Client: I am working on an 83-residue minibinder against a putative invasin/adhesin protein from Gammaproteobacteria.

The target sequence is: MLARSGKVTVKVTGNSSTAHVASFIADPSTIAATNSDLSTLKATVEDGSGNLIEGLTVYFALKSGSTTLTSLTAVTDQNGIATTSVKGAITGSVTVSTVTSKQ

My starting design is: QNFGLSDLDAVYLLVKFLKTKDMKPQSQTLLPPDKDENGVEYRRYKYRILDKNGKYINGYIRVKGDKIYFSFDGKNYEEIILQ

This is the structural model for those sequences.
Amino acid sequence: MLARSGKVTVKVTGNSSTAHVASFIADPSTIAATNSDLSTLKATVEDGSGNLIEGLTVYFALKSGSTTLTSLTAVTDQNGIATTSVKGAITGSVTVSTVTSKQ
Amino acid sequence: QNFGLSDLDAVYLLVKFLKTKDMKPQSQTLLPPDKDENGVEYRRYKYRILDKNGKYINGYIRVKGDKIYFSFDGKNYEEIILQ
Repeated sequence: MLARSGKVTVKVTGNSSTAHVASFIADPSTIAATNSDLSTLKATVEDGSGNLIEGLTVYFALKSGSTTLTSLTAVTDQNGIATTSVKGAITGSVTVSTVTSKQ
Repeated sequence: QNFGLSDLDAVYLLVKFLKTKDMKPQSQTLLPPDKDENGVEYRRYKYRILDKNGKYINGYIRVKGDKIYFSFDGKNYEEIILQ
């Protein structure tokens, strides 16, 4: 005879030990040299099987270009996306590199 | 062959260094490279840093070879020890 039931929820997440940046995009890819217009940079983090990973710190660094990177770190959201932006006052090309942390 | 610290290495070290001071780097601006007194080229960066009281201050990094130097005022630099 059953008197009470119990429930537990288990969250199954991506394997952070195989985490990598699977996609890194800028939108828009062109901005005016106003030092206020932003290009949004999105890094998508997946495990080795392609599962999106939330809660990982992603690092960003300027590789080339005379610009400002507005955040050096970001934590991946529920869609596995960590976001930063760039702006600049001087024309030219900007290259940004990124890497995710692992557990 | 080792060509010195990467740009990501510099960010990672700065994050760790400032964490020991209850500070966080918020933004990075890449500055034109320069040369020291002996003509040795170095890369340099300016940072907006959030201090432990919630105020924004400046920080500056020079990367020369495999060494990284930090300054709050852009004039007086001290080496950050890699760990």

How does it sit?

Consultant: All the structures and binding effects I describe are computed, and none is measured at the bench. The binder's first helix lies across target strands, with binder L8 against target Y59, F60, A61, S97, T98 and V99. Its first strand runs alongside the target loop from T67 to L72, making backbone hydrogen bonds. This design is our template until a mutant outperforms it.

Client: Binder D7 rests on target L62. Binder Q28 touches target L62 and L72 and hydrogen-bonds to the backbones of L62 and L69. Can I order D7S with Q28L without worrying about losing binding?

Consultant: No, predicted binding drops sharply, and no reliable pose emerges. Leucine cannot make glutamine's side-chain hydrogen bond, which may matter, but D7S could share the blame.

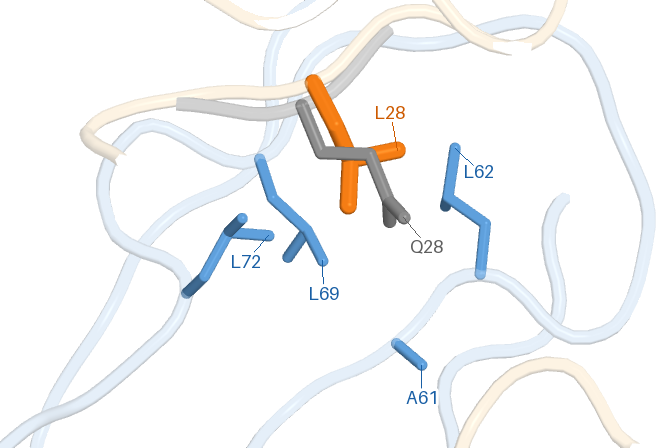
Q28L near target A61, L62, L69 and L72, with the old side chain gray, the new one orange and target residues blue. Throughout, dashed lines are the polar contacts of just the one model drawn; only those that persist from model to model count as bonds in the text.

Client: Binder Y45 grazes target L62, and binder Y47 leans on target L72. Is the Y45W, Y47A mutant a stronger binder than the template?

Consultant: Yes, it is predicted to be stronger, and it becomes the template. W45 just brushes target L72, A47 makes no lasting contact, and binder Q26 switches its backbone hydrogen bond from target S71 to L72. The pair may let the strand settle more comfortably.

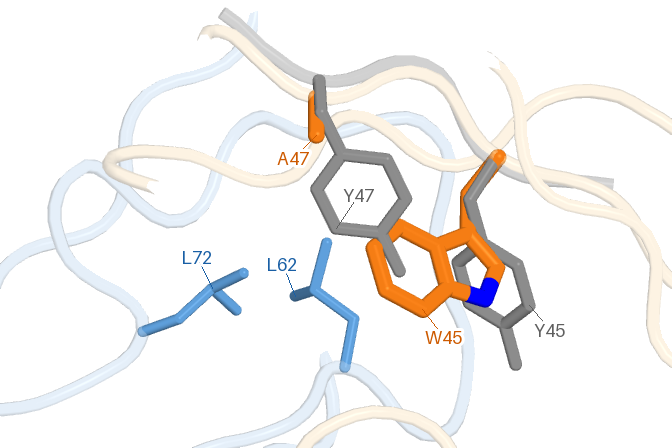
Y45W and Y47A beside target L62 and L72.

Client: Binder T29 hydrogen-bonds to target T68, while binder L30 lies against target L62 and S64 and pairs with the T67 backbone. My colleague thinks T29N with L30K binds more poorly. Is that true?

Consultant: The prediction agrees, by a wide margin, and gives no trustworthy pose. A charged lysine may suit target L62 badly, though I cannot separate that from T29N.

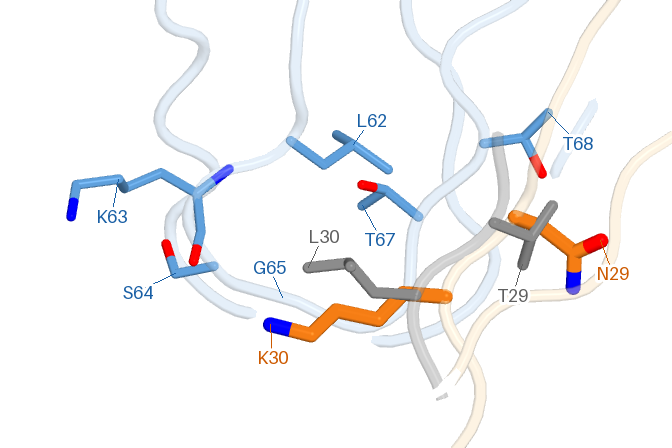
T29N and L30K near target L62, S64, T67 and T68.

Client: Binder L8 fills its patch around target F60, binder V15 touches target Y59, and binder Q28 bonds to target L62. Is it safe to order L8K, V15A and Q28N together?

Consultant: No, expect much weaker binding, with no convincing pose. Lysine brings charge to a largely nonpolar patch, and the other mutations shorten contacting side chains. Any of them could contribute.

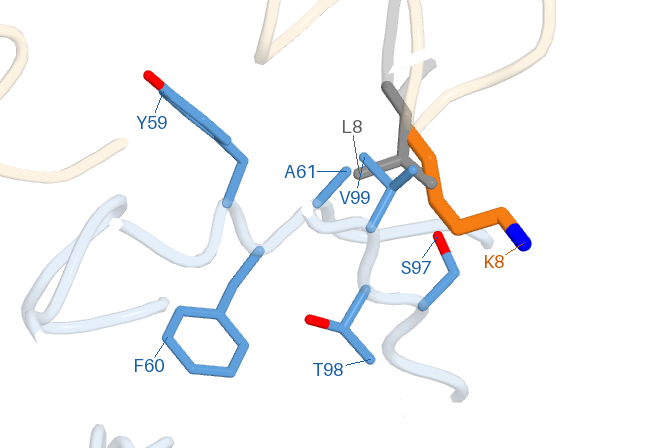
L8K among target Y59, F60, A61, S97, T98 and V99.

Client: With binder L8 on that same patch and binder Q26 paired to the target L72 backbone, is L8M plus Q26H stronger than the template?

Consultant: No, it is predicted to be far weaker. M8 reaches the same target residues, but H26 pairs with target S71 instead, and binder Q28 loses both its hydrogen bond and its packing with target L62. A shifted strand may be the cost, whichever mutation causes it.

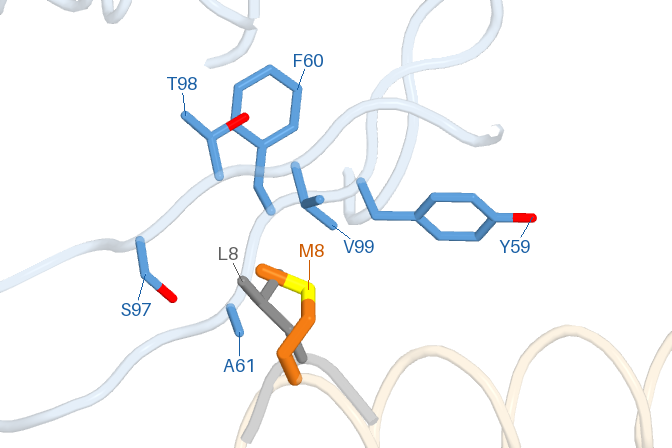
L8M against target Y59, F60, A61, S97, T98 and V99.

Client: Binder L18, in the first helix, and N58, in the fourth strand, have no consistent target contact. My colleague suspects L18A with N58D weakens binding. What is your opinion?

Consultant: The model has it binding more strongly, so both mutations join the template. Neither new residue engages the target, so contacts do not explain the gain. An effect on the binder's own fold is possible.

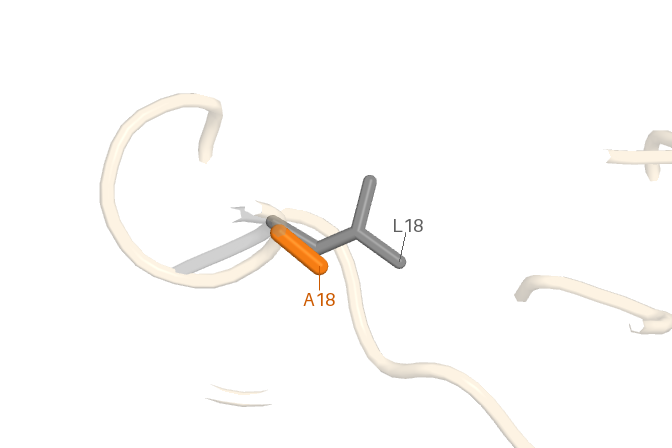
L18A, with no target residue close enough to be drawn.

Client: Binder Y12 and V15 both meet target Y59, and binder L30 meets target L62 and S64. Can I order Y12H, V15Q and L30I without losing binding?

Consultant: No, predicted binding falls steeply, and the placement is uncertain. More polar side chains may cover target Y59 poorly, while isoleucine branches closer to the backbone than leucine and may fit differently.

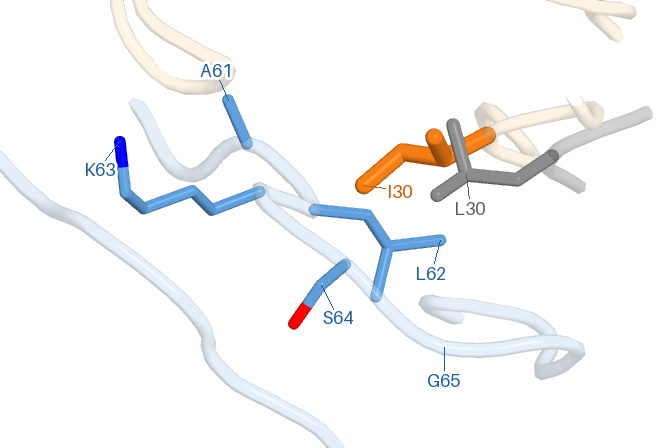
L30I laid onto the template's pose, near target L62, K63 and S64.

Client: Binder V11 sits against target A61 and L72, and binder L30 against target L62 and S64. Does V11S with L30F beat the template?

Consultant: No, it is computed to be much weaker and lacks a dependable pose. Serine gives up a nonpolar contact, and phenylalanine may be too bulky. Either could be responsible.

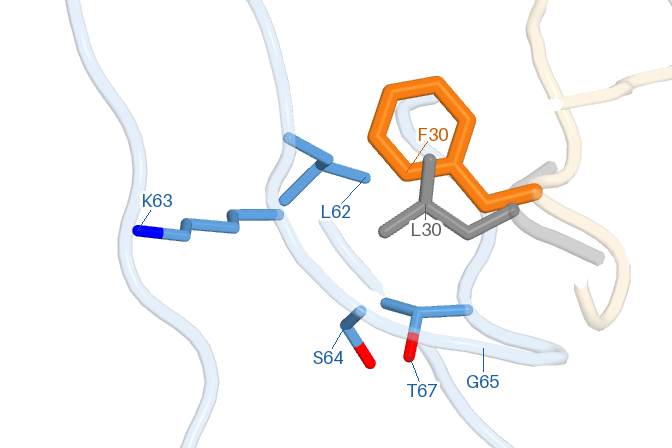
L30F near target L62, K63, S64 and T67.

Client: Binder G4 is in a loop with no regular target contact, and binder Q26 pairs with target L72. Is my colleague right that G4D with Q26E binds more poorly?

Consultant: No, predicted binding is comparable, and the template stays. D4 makes no lasting contact, and E26 keeps the bond to target L72, which uses the backbone and so needs no glutamine.

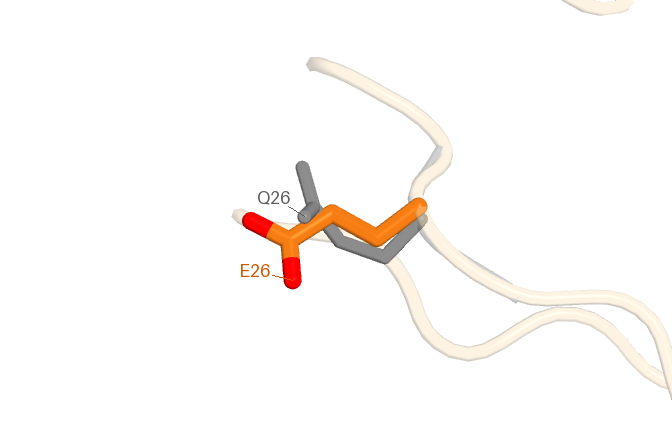
Q26E, with no target residue near enough to be shown.

Client: Binder T29 hydrogen-bonds to target T68, and binder I61, in the fourth strand, has no stable target contact. Can I safely order T29I with I61T?

Consultant: Yes, binding should hold steady in the model, though the template is unchanged. I29 packs against target T68, binder Q28 gains contact with target L69, and T61 stays uninvolved. Isoleucine shares threonine's strand-friendly branching, and its packing may offset the lost hydrogen bond.

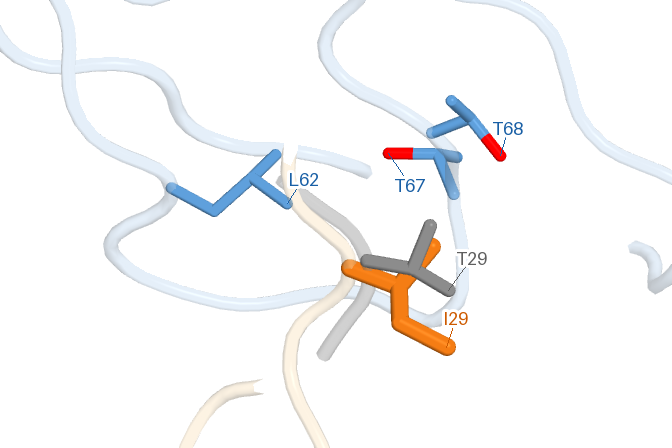
T29I near target L62, T67 and T68.

Client: Binder T29 still has that bond to target T68, and binder A47 makes no real contact. Is T29I with A47Y stronger than the template?

Consultant: No, the prediction is far weaker. I29 again lies on target T68, and the restored tyrosine touches target L72. These contacts do not explain the drop. The previous mutant tolerated I29, so the tyrosine or the absence of I61T may matter.

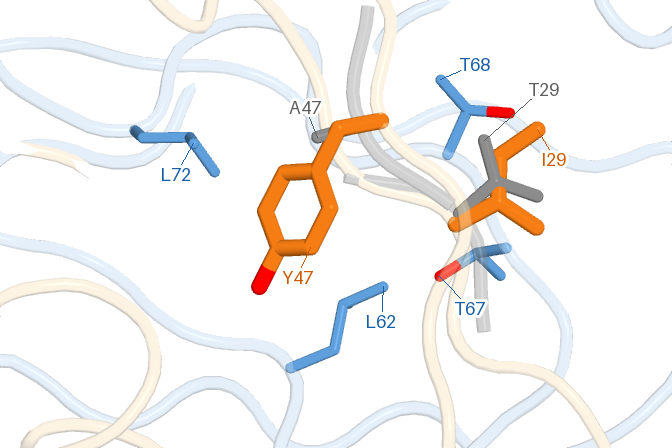
T29I and A47Y near target L62, T68 and L72.

Client: Binder V11 contacts target A61 and L72, binder Y12 contacts target Y59, and binder Q28 bonds to target L62. My colleague expects V11M, Y12I and Q28I together to bind worse. Do you?

Consultant: Yes, far worse by prediction. M11 and I12 keep their partners. I28 retains the backbone bond to target L69 and packs against L69 and L72, but loses L62 entirely. That plausibly hurts, although the other mutations may too.

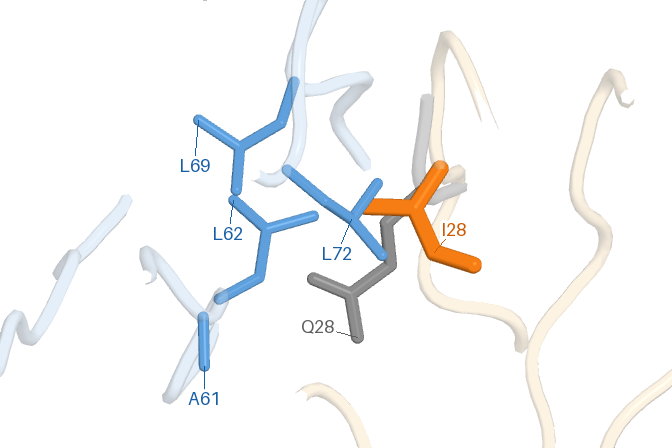
Q28I among target A61, L62, L69 and L72.

Client: Binder Y12 rests against target Y59, and binder S27 against target T70. Can I order Y12F with S27L and keep binding?

Consultant: No, a large loss is predicted. F12 keeps target Y59 and adds K102, while L27 touches target T68 as well as T70. The extra contacts leave the loss unexplained, but perhaps the tyrosine hydroxyl or the small serine is useful.

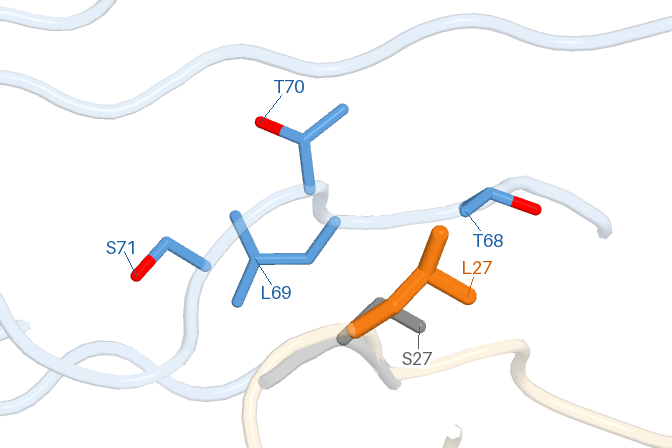
S27L beside target T68, L69, T70 and S71.

Client: Binder V15 touches target Y59, binder Q26 pairs with target L72, and binder L30 covers target L62 and S64. Is the V15F, Q26N, L30Q mutant stronger?

Consultant: No, it is modelled as much weaker. F15 reaches target Y59, L72 and T73, and N26 keeps its backbone bond. Q30 bonds to the target T67 backbone but no longer covers L62 or S64. That lost packing is one possible cause, and crowding by F15 is another.

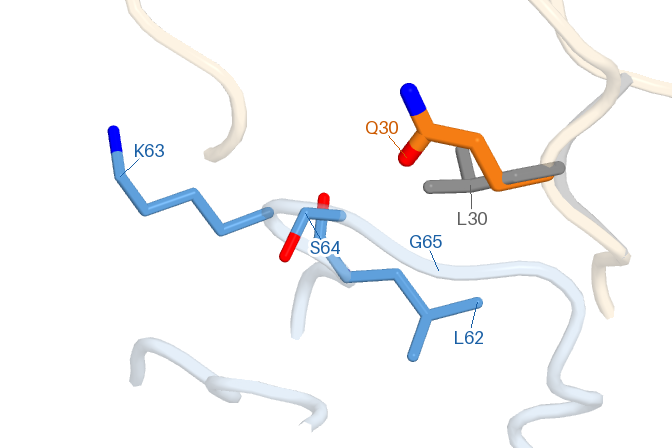
L30Q near target L62, K63, S64 and G65.

Client: Binder Q28 and L30 both touch target L62, with Q28 also bonding to its backbone. Does Q28N with L30M bind more poorly, as my colleague believes?

Consultant: Yes, predicted binding is weaker, though the drop is less severe than the earlier ones. M30 packs against target L62, K63 and S64 and bonds to the T67 backbone. N28 keeps target L69 and L72 but loses L62, probably because asparagine is too short.

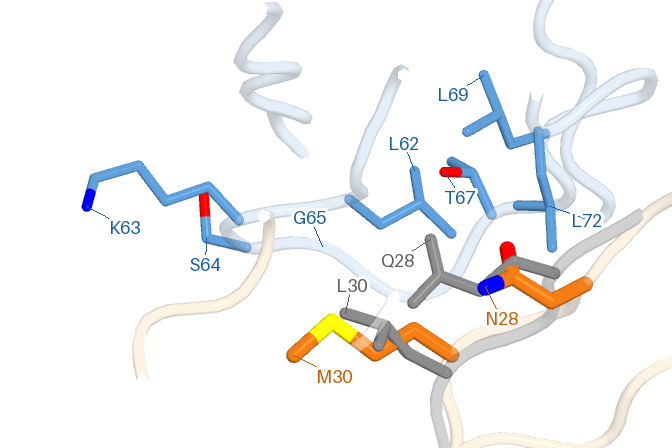
Q28N and L30M near target L62, S64, L69 and L72.

Client: Binder Q26 pairs with target L72, binder T29 bonds to target T68, and binder I61 has no settled contact. Can I order Q26E, T29I and I61T together without concern?

Consultant: Yes, binding is predicted to improve, and this becomes the template. E26 keeps its backbone bond, I29 packs against target T68, binder Q28 adds target L69, and T61 remains uninvolved. T29I with I61T was neutral, so Q26E appears to help in their company, although no new contact shows why.

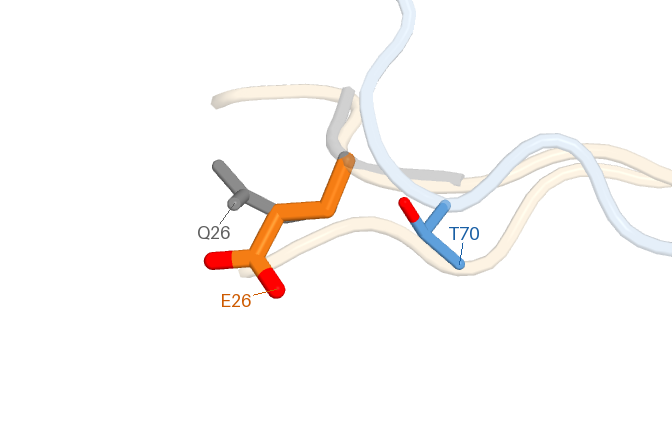
Q26E near target T70.

Client: Binder loop residues G4 and E37 have no persistent target contact, and neither does A47. Is G4D, E37D and A47Y together stronger than the template?

Consultant: No, it is predicted to be equivalent, so the template stands. The aspartates do not engage the target. Y47 touches target L72, while binder Q28 loses its packing against target L69. This tyrosine accompanied a large drop earlier, so its effect seems to depend on the surrounding sequence.

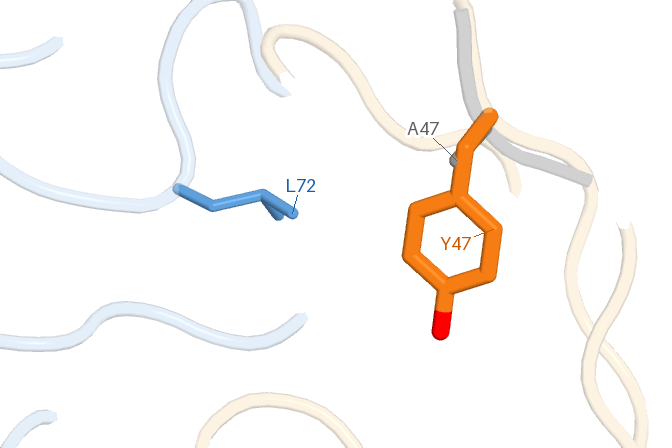
A47Y beside target L72.

Client: Which design comes out best overall?

Consultant: The one carrying L18A, Q26E, T29I, Y45W, Y47A, N58D and I61T. It is predicted to bind far better than the start, with a confidently modelled interface.

Its sequence is: QNFGLSDLDAVYLLVKFAKTKDMKPESQILLPPDKDENGVEYRRWKARILDKNGKYIDGYTRVKGDKIYFSFDGKNYEEIILQ

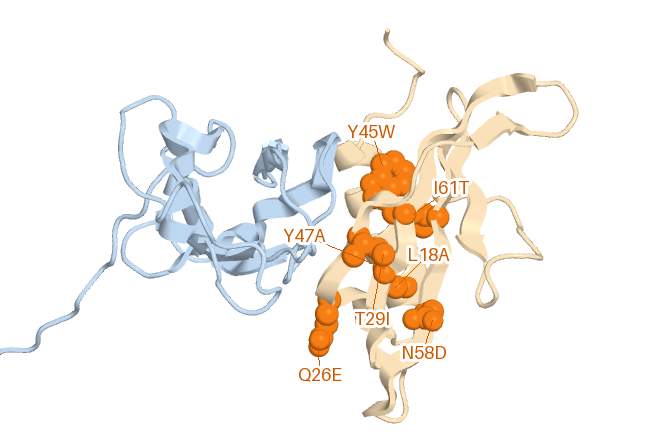
The whole final complex, with the target pale blue, the binder pale orange and side chains that differ from the start as orange spheres.

Client: So what does this target want from a binder?

Consultant: The predictions favor nonpolar helix packing beside a backbone-paired strand. On the binder's helix, they favor leucine at position 8 on the patch around target F60, valine at 11 against target A61 and L72, and tyrosine at 12 with valine at 15 over target Y59.

On the binder's strand, they favor glutamine at 28, long and polar enough to bond to the target L62 backbone, and leucine at 30 against target L62 and S64. Glutamate at 26 preserves the pairing with target L72, a small serine at 27 sits against target T70, and isoleucine at 29 suits target T68.

They disfavor mutants that put charged or polar side chains at the nonpolar binder positions, or that lose Q28's hold on target L62. Extra bulk and added contacts are no guarantee of better predicted binding. Because every mutant combines mutations, these preferences for individual positions remain inferences.